# Fitting a minibinder to a β-sheet surface

A β-sheet surface poses an awkward chemical problem: its greasy and polar groups lie side by side, so a binder must cover the former without stranding the latter away from water. Here the surface belongs to an Actinomycetes DNA-binding protein, possibly a single domain of it.

Target: MWLSRYEHFSSGRDASYTGQHYVVVLQHGNRLTVRSLPGSSDSPLAMDLEVDGHVATGTWTEQTAADGYYRGARYHGAIQLLVEPTGRRMTGKWVGFGKEFDVNSGPWELVFQDASTTKATLEAYNRRPGA

Starting 68-residue binder: SSLAEQIEALLASSGDDVIPLNFRYSEKRARELEEARRRIGRRSPDWSVNILRFPNAGSLILFLRRRR

Co-folded model of the target and the binder:
Amino acid sequence: MWLSRYEHFSSGRDASYTGQHYVVVLQHGNRLTVRSLPGSSDSPLAMDLEVDGHVATGTWTEQTAADGYYRGARYHGAIQLLVEPTGRRMTGKWVGFGKEFDVNSGPWELVFQDASTTKATLEAYNRRPGA
Amino acid sequence: SSLAEQIEALLASSGDDVIPLNFRYSEKRARELEEARRRIGRRSPDWSVNILRFPNAGSLILFLRRRR
């Protein structure tokens, strides 16, 4: 179980925003999949990454809330993360693709929380991360 | 200055370990980025370059990563 946190500066709103999710990270050979828990955010997140050594590169998608400012739009992008030597933190940069022609990028981090993915652990993390 | 020269200048001034760059997709730009990747490989061996192609989104993404 990991905490996912990113930053996004919106030029249209002249403000910086953070997004957070509790996520399950699974490895299948040289691939990592990242999937948010449904109760941890109104904006479900997925990543699909290919690992080469300590580098994970791939795509992300995020579904915004249907009743929010973005009216349930799906966002897509690219991301590259570096895995720290401890294996407990991944940090890097993202690029966002949207219907707007403005290019967005920012930092993204994943921080290890718990090795367990049992039902009890998933229930404990199926909530919004603390402020 | 060429695209490769602009990227090289960015590497010289940056403190980040990973630098993402987005370009509008075109085959001309893809060729320019491949040439920039080769030039950086020769001249800036402390950096690696990954090029991702997203033709449906109209984007080419370049990840410049400082080697450790």
């Amino acid at each position: 179980m990991w905490l996912s946190r990113y930053e996004h500066f919106s030029s249209g709103r002249d403000a910086s925003y953070t997004g957070q999710h509790y996520v399950v990270v699974l490895q299948h050979g040289n691939r990592l999949t990242v999937r948010s828990l449904p109760g941890s955010s109104d904006s479900p997140l997925a990543m699909d990454l290919e690992v080469d050594g300590h580098v994970a590169t791939g795509t992300w998608t995020e579904q915004t809330a249907a009743d929010g400012y973005y009216r349930g739009a799906r966002y897509h992008g690219a991301i590259q993360l570096l895995v720290e030597p401890t294996g407990r933190r991944m940090t890097g940069k993202w690029v966002g693709f949207g219907k707007e022609f403005d290019v967005n990028s920012g930092p993204w981090e994943l921080v290890f929380q718990d090795a367990s993915t049992t039902k009890a652990t998933l229930e404990a993390y199926n909530r919004r991360p603390g402020a | 200055s060429s695209l490769a020269e602009q990227i090289e200048a960015l590497l010289a001034s940056s403190g980040d370990d990973v630098i993402p760059l987005n370009f509008r997709y075109s085959e001309k730009r893809a060729r320019e980025l491949e040439e920039a990747r080769r030039r950086i490989g020769r001249r800036s061996p402390d950096w690696s370059v990954n090029i991702l192609r997203f033709p449906n989104a109209g984007s080419l993404i370049l990840f410049l990563r400082r080697r450790r």

All structures and effects are computed predictions, not measurements. Each step makes substitutions in the binder and is compared with the parent sequence, the best design so far.

## Step 1: alanine 57 to serine

Q: Does serine at this loop position improve predicted affinity?

A: No, it drops. Neither version has a reliable placement on the target, so contacts cannot explain the difference. The starting sequence stays.

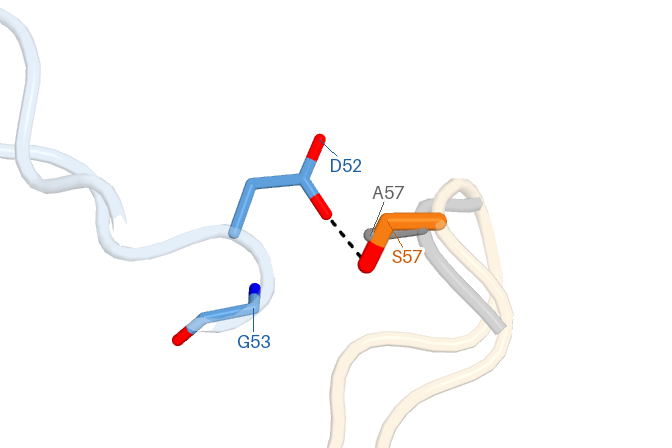
Alanine 57 to serine near target Asp52 and Gly53, with the old binder laid onto the new pose (old side chain gray, new orange, target blue). In every panel, a dashed line is a polar contact in that particular model; the text goes by what most predictions agree on, which may be fewer bonds.

## Step 2: asparagine 22 to leucine, arginine 65 to serine

Q: Does this pair leave predicted binding unchanged?

A: No, it rises sharply, and a credible complex appears. Leu22, in the binder's first strand, rests against target Val95, while Ser65, in the third, hydrogen-bonds to target Gln80. A new hydrophobic contact or the removal of a charge could be responsible. Both substitutions are carried forward.

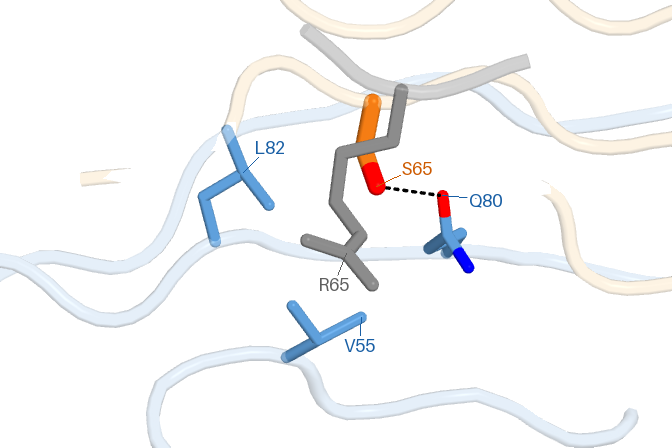
Arginine 65 to serine, with target Val55, Gln80 and Leu82.

## Step 3: aspartate 17 to asparagine, phenylalanine 63 to isoleucine

Q: Is this variant predicted to improve on the parent sequence?

A: No, it is a large setback, with no dependable pose. Loop residue Asp17 only grazes target Leu82, whereas Phe63, in the third strand, covers target Thr57, Ala78, Ile79, Gln80 and Val95. Losing that broad ring is the likelier cause, though the pair leaves this open.

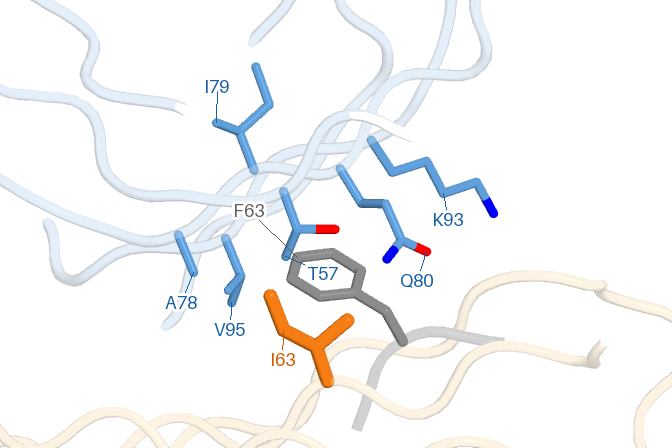
Phenylalanine 63 to isoleucine, with target Thr57, Ala78, Ile79, Gln80 and Val95.

## Step 4: asparagine 50 to serine, isoleucine 61 to leucine

Q: Do these substitutions raise the computed affinity?

A: No, it falls. Ser50, in the second strand, preserves the hydrogen bond to target Gln80. In the third strand, Leu61 keeps isoleucine's contact with target Val95 but loses Phe97, and binder Leu22 and Phe63 both slip off Val95. Moving the side chain's branch point may disturb the shared packing.

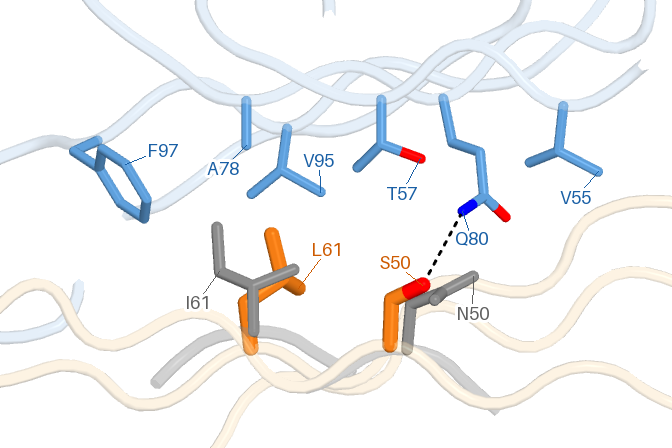
Asparagine 50 to serine and isoleucine 61 to leucine, with target Gln80, Val95 and Phe97.

## Step 5: proline 20 to arginine, alanine 57 to threonine

Q: Does modelled binding stay the same?

A: No, it falls steeply, and the placement becomes uncertain. In the parent sequence, first-strand Pro20 lies against target Lys93 and Val95, and Ala57 touches target Phe97. Arginine would put a positive charge beside that lysine, a plausible liability, although threonine may contribute.

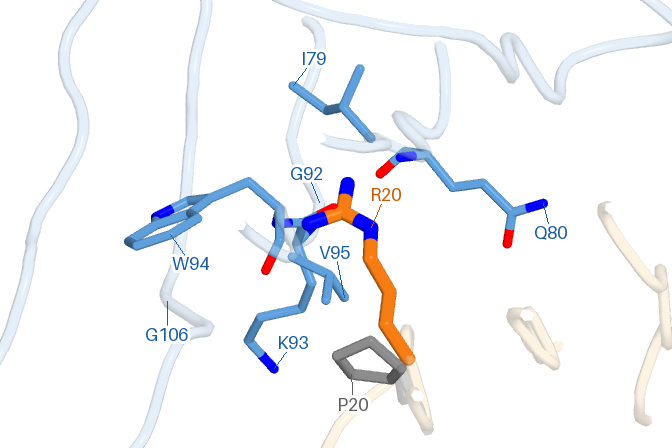
Proline 20 to arginine, laid onto the earlier pose, with target Lys93, Trp94 and Val95.

## Step 6: proline 20 to alanine, serine 65 to methionine

Q: Is this variant expected to outdo the parent sequence?

A: No, it fares far worse and cannot be placed reliably. Methionine lacks the hydroxyl that Ser65 offers target Gln80, and alanine lacks the ring that meets target Lys93 and Val95. Both proline replacements accompany large losses, suggesting that its shape or rigidity matters, but neither occurs alone.

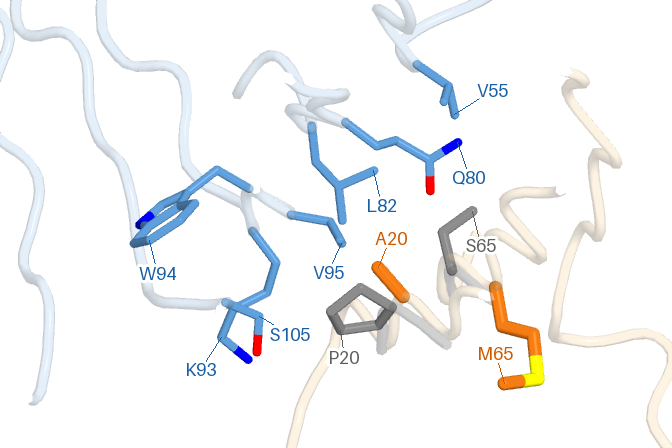
Proline 20 to alanine and serine 65 to methionine, laid onto the earlier pose, with target Gln80, Lys93 and Val95.

## Step 7: leucine 52 to methionine, serine 59 to histidine

Q: Does this pair strengthen predicted affinity?

A: Yes, it improves. In the second strand, Met52 retains leucine's contact with target Thr57 and also reaches Gly58. In the third, His59 touches target Phe97, as serine does. Methionine's flexible reach or histidine's broader ring may fit better; their shares cannot be separated. Both enter the parent sequence.

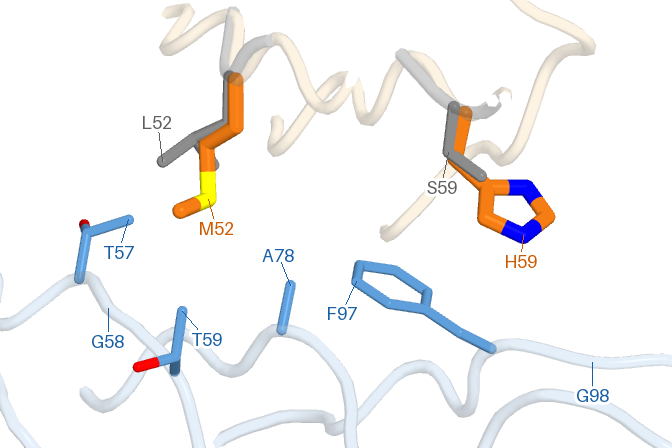
Leucine 52 to methionine and serine 59 to histidine, with target Thr57, Gly58 and Phe97.

## Step 8: asparagine 50 to valine, phenylalanine 63 to leucine

Q: Is computed binding unaffected?

A: No, it drops heavily, leaving no trustworthy pose. Valine's side chain cannot hydrogen-bond to target Gln80 as Asn50 does, and leucine offers less flat surface to the patch around target Ala78. Either loss could matter.

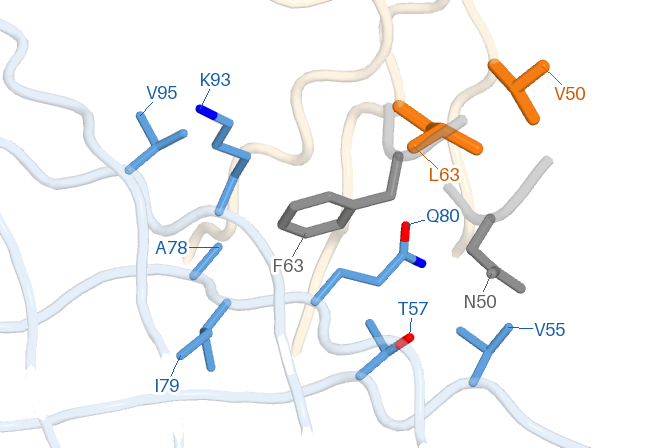
Asparagine 50 to valine and phenylalanine 63 to leucine, with target Thr57, Ala78 and Gln80.

## Step 9: isoleucine 61 to valine

Q: Is the Val61 variant predicted to surpass the parent sequence?

A: Yes, it is an improvement. Valine keeps isoleucine's contacts with target Val95 and Phe97 and adds Ala78, while binder Leu22 gains Phe97. Removing one carbon while keeping the branch near the backbone probably lets the surfaces settle together. Val61 is retained.

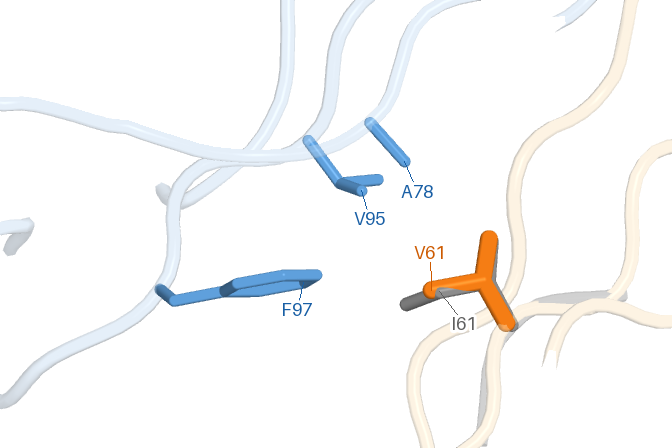
Isoleucine 61 to valine, with target Ala78, Val95 and Phe97.

## Step 10: asparagine 50 to glycine, phenylalanine 63 to valine

Q: Do these smaller residues improve modelled affinity?

A: No, it plunges, and the pose becomes doubtful. Glycine removes the amide that bonds to target Gln80 and may loosen the strand. Valine is probably too small to span target Thr57, Ala78, Ile79 and Gln80. The effects remain entangled.

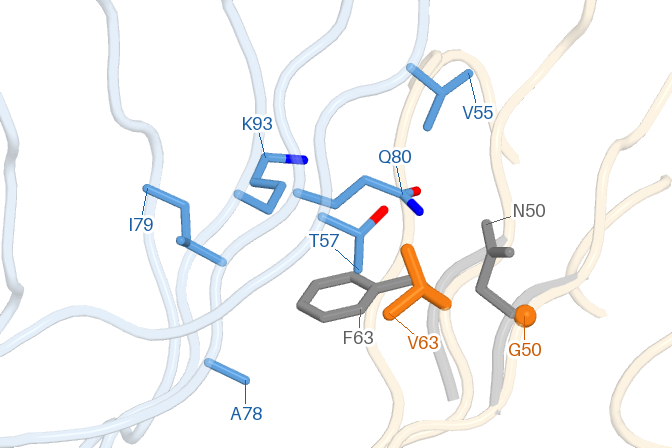
Asparagine 50 to glycine and phenylalanine 63 to valine, laid onto the earlier pose, with target Thr57, Ala78 and Gln80.

## Step 11: valine 18 to tyrosine, arginine 66 to leucine

Q: Does this pair leave predicted binding where it is?

A: No, it declines greatly. First-strand Tyr18 keeps valine's packing with target Leu82, Gly92 and Lys93 and its backbone hydrogen bond to Lys93, adding packing and a hydrogen bond with Thr91. Third-strand Arg66 brushes target His54 and Leu82; leucine brushes only Leu82, while binder Arg67 picks up His54. These contacts do not explain the loss.

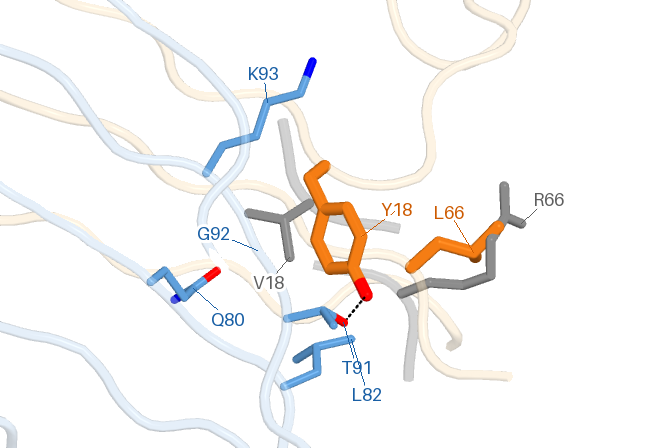
Valine 18 to tyrosine and arginine 66 to leucine, with target Leu82, Thr91, Gly92 and Lys93.

## Step 12: phenylalanine 63 to methionine

Q: Is the Met63 variant predicted to beat the parent sequence?

A: No, it falls far behind. Methionine still meets target Ala78, Ile79 and Gln80 but loses Thr57. This lone substitution suggests that a broad, rigid ring matters beyond hydrophobicity, consistent with the paired isoleucine, leucine and valine results.

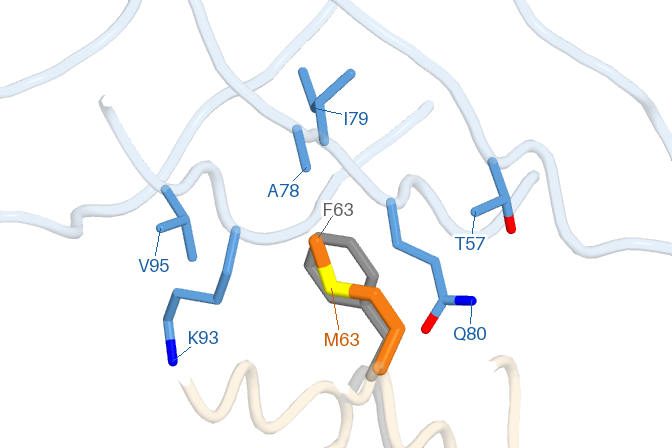
Phenylalanine 63 to methionine, with target Thr57, Ala78, Ile79 and Gln80.

## Step 13: phenylalanine 54 to serine

Q: Does serine in this second-strand position raise expected affinity?

A: No, it drops sharply. Phe54 spans target Thr59, Ala78 and Phe97, but serine reaches only Phe97. Binder Pro55 gains target Thr59, His76 and Gly77, yet binder Met52 loses target Thr57, and Ala57 and Val61 lose target Phe97. The ring appears to support its neighbours' packing too.

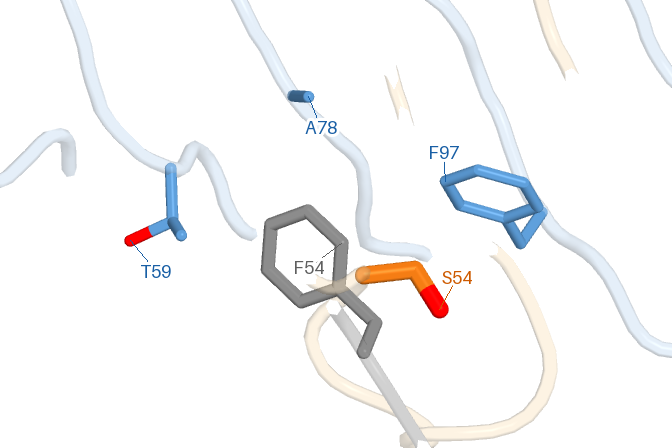
Phenylalanine 54 to serine, with target Thr59, Ala78 and Phe97.

## Step 14: serine 65 to glycine

Q: Does glycine leave computed binding unchanged?

A: Yes, essentially. Gly65 hydrogen-bonds to target Gln80 through its backbone, and binder Val18, Ser48 and Asn50 gain packing with target Gln80, Val55 and Thr57, respectively. The hydroxyl seems dispensable, but with no clear gain, Ser65 stays.

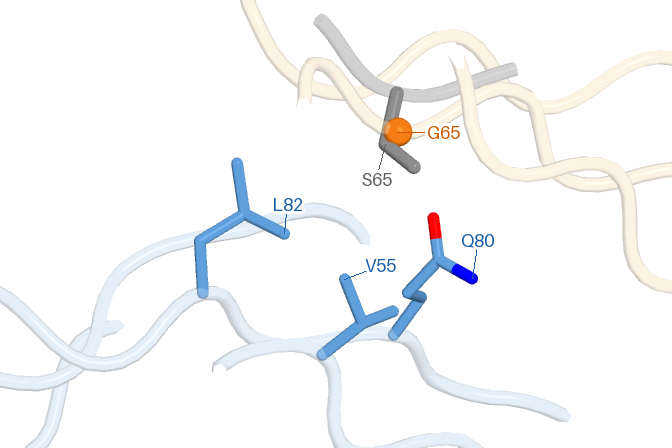
Serine 65 to glycine, with target Val55, Gln80 and Leu82.

## Step 15: alanine 57 to leucine, serine 65 to tryptophan

Q: Is this bulkier variant a predicted improvement?

A: No, it is roughly equal. Leu57 keeps target Phe97 and adds His76. Trp65 trades the hydrogen bond for packing against target His54, Val55, Gln80 and Leu82. Both positions appear to have room, though opposing effects could cancel. The parent sequence stands.

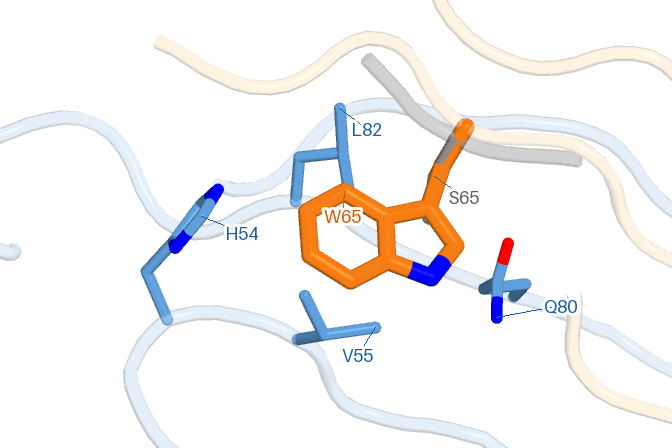
Serine 65 to tryptophan, with target His54, Val55, Gln80 and Leu82.

## Step 16: valine 18 to glutamate, alanine 57 to glutamate

Q: Do these glutamates improve predicted affinity?

A: No, it falls a long way, and no convincing pose remains. Val18 sits against target Leu82, Gly92 and Lys93, and Ala57 against target Phe97. Despite the nearby lysine, shielding a carboxylate from water at either position is probably costly.

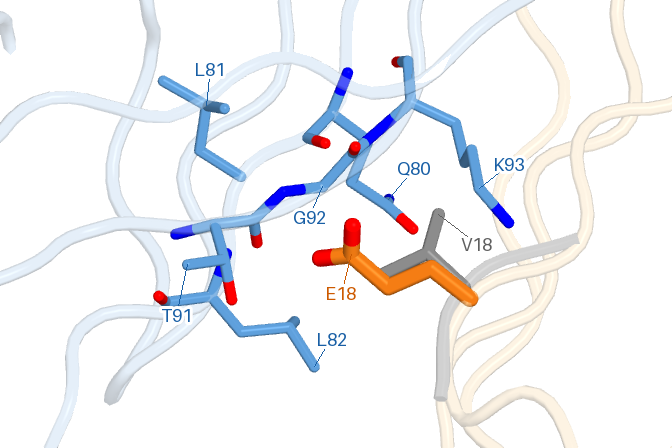
Valine 18 to glutamate, laid onto the earlier pose, with target Leu82, Gly92 and Lys93.

## What this target wants

The best design comes from step 9 and carries Leu22, Met52, His59, Val61 and Ser65. It has a confidently modelled interface and is predicted to bind far better than the start.

Final binder: SSLAEQIEALLASSGDDVIPLLFRYSEKRARELEEARRRIGRRSPDWSVNIMRFPNAGHLVLFLSRRR

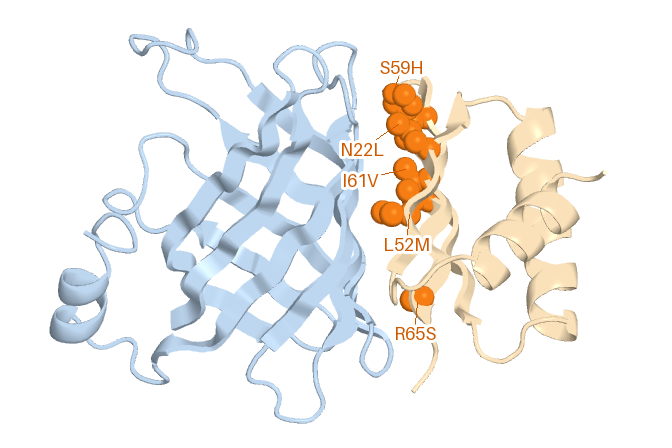
The final complex, with the target pale blue, the binder pale orange and side chains that differ from the start as orange spheres.

The predictions favor a largely hydrophobic three-stranded face over target Thr57, Ala78, Val95 and Phe97. Single substitutions give the firmest guidance: keep aromatic rings at binder positions 54 and 63, with compact valine at 61. Paired substitutions support Leu22, Met52 and His59 around them, and suggest preserving Val18 and Pro20 against target Lys93.

Polar contacts complete the model. Binder Asp16 forms a salt bridge with target Lys93, and binder Asn50 and Ser65 hydrogen-bond to target Gln80. Asp16 is never varied and Asn50 never alone, while position 65 appears tolerant of size.

The predictions discourage giving up either phenylalanine and, less certainly, placing charges at binder positions 18, 20 or 57. Extra contacts alone do not ensure better predicted binding.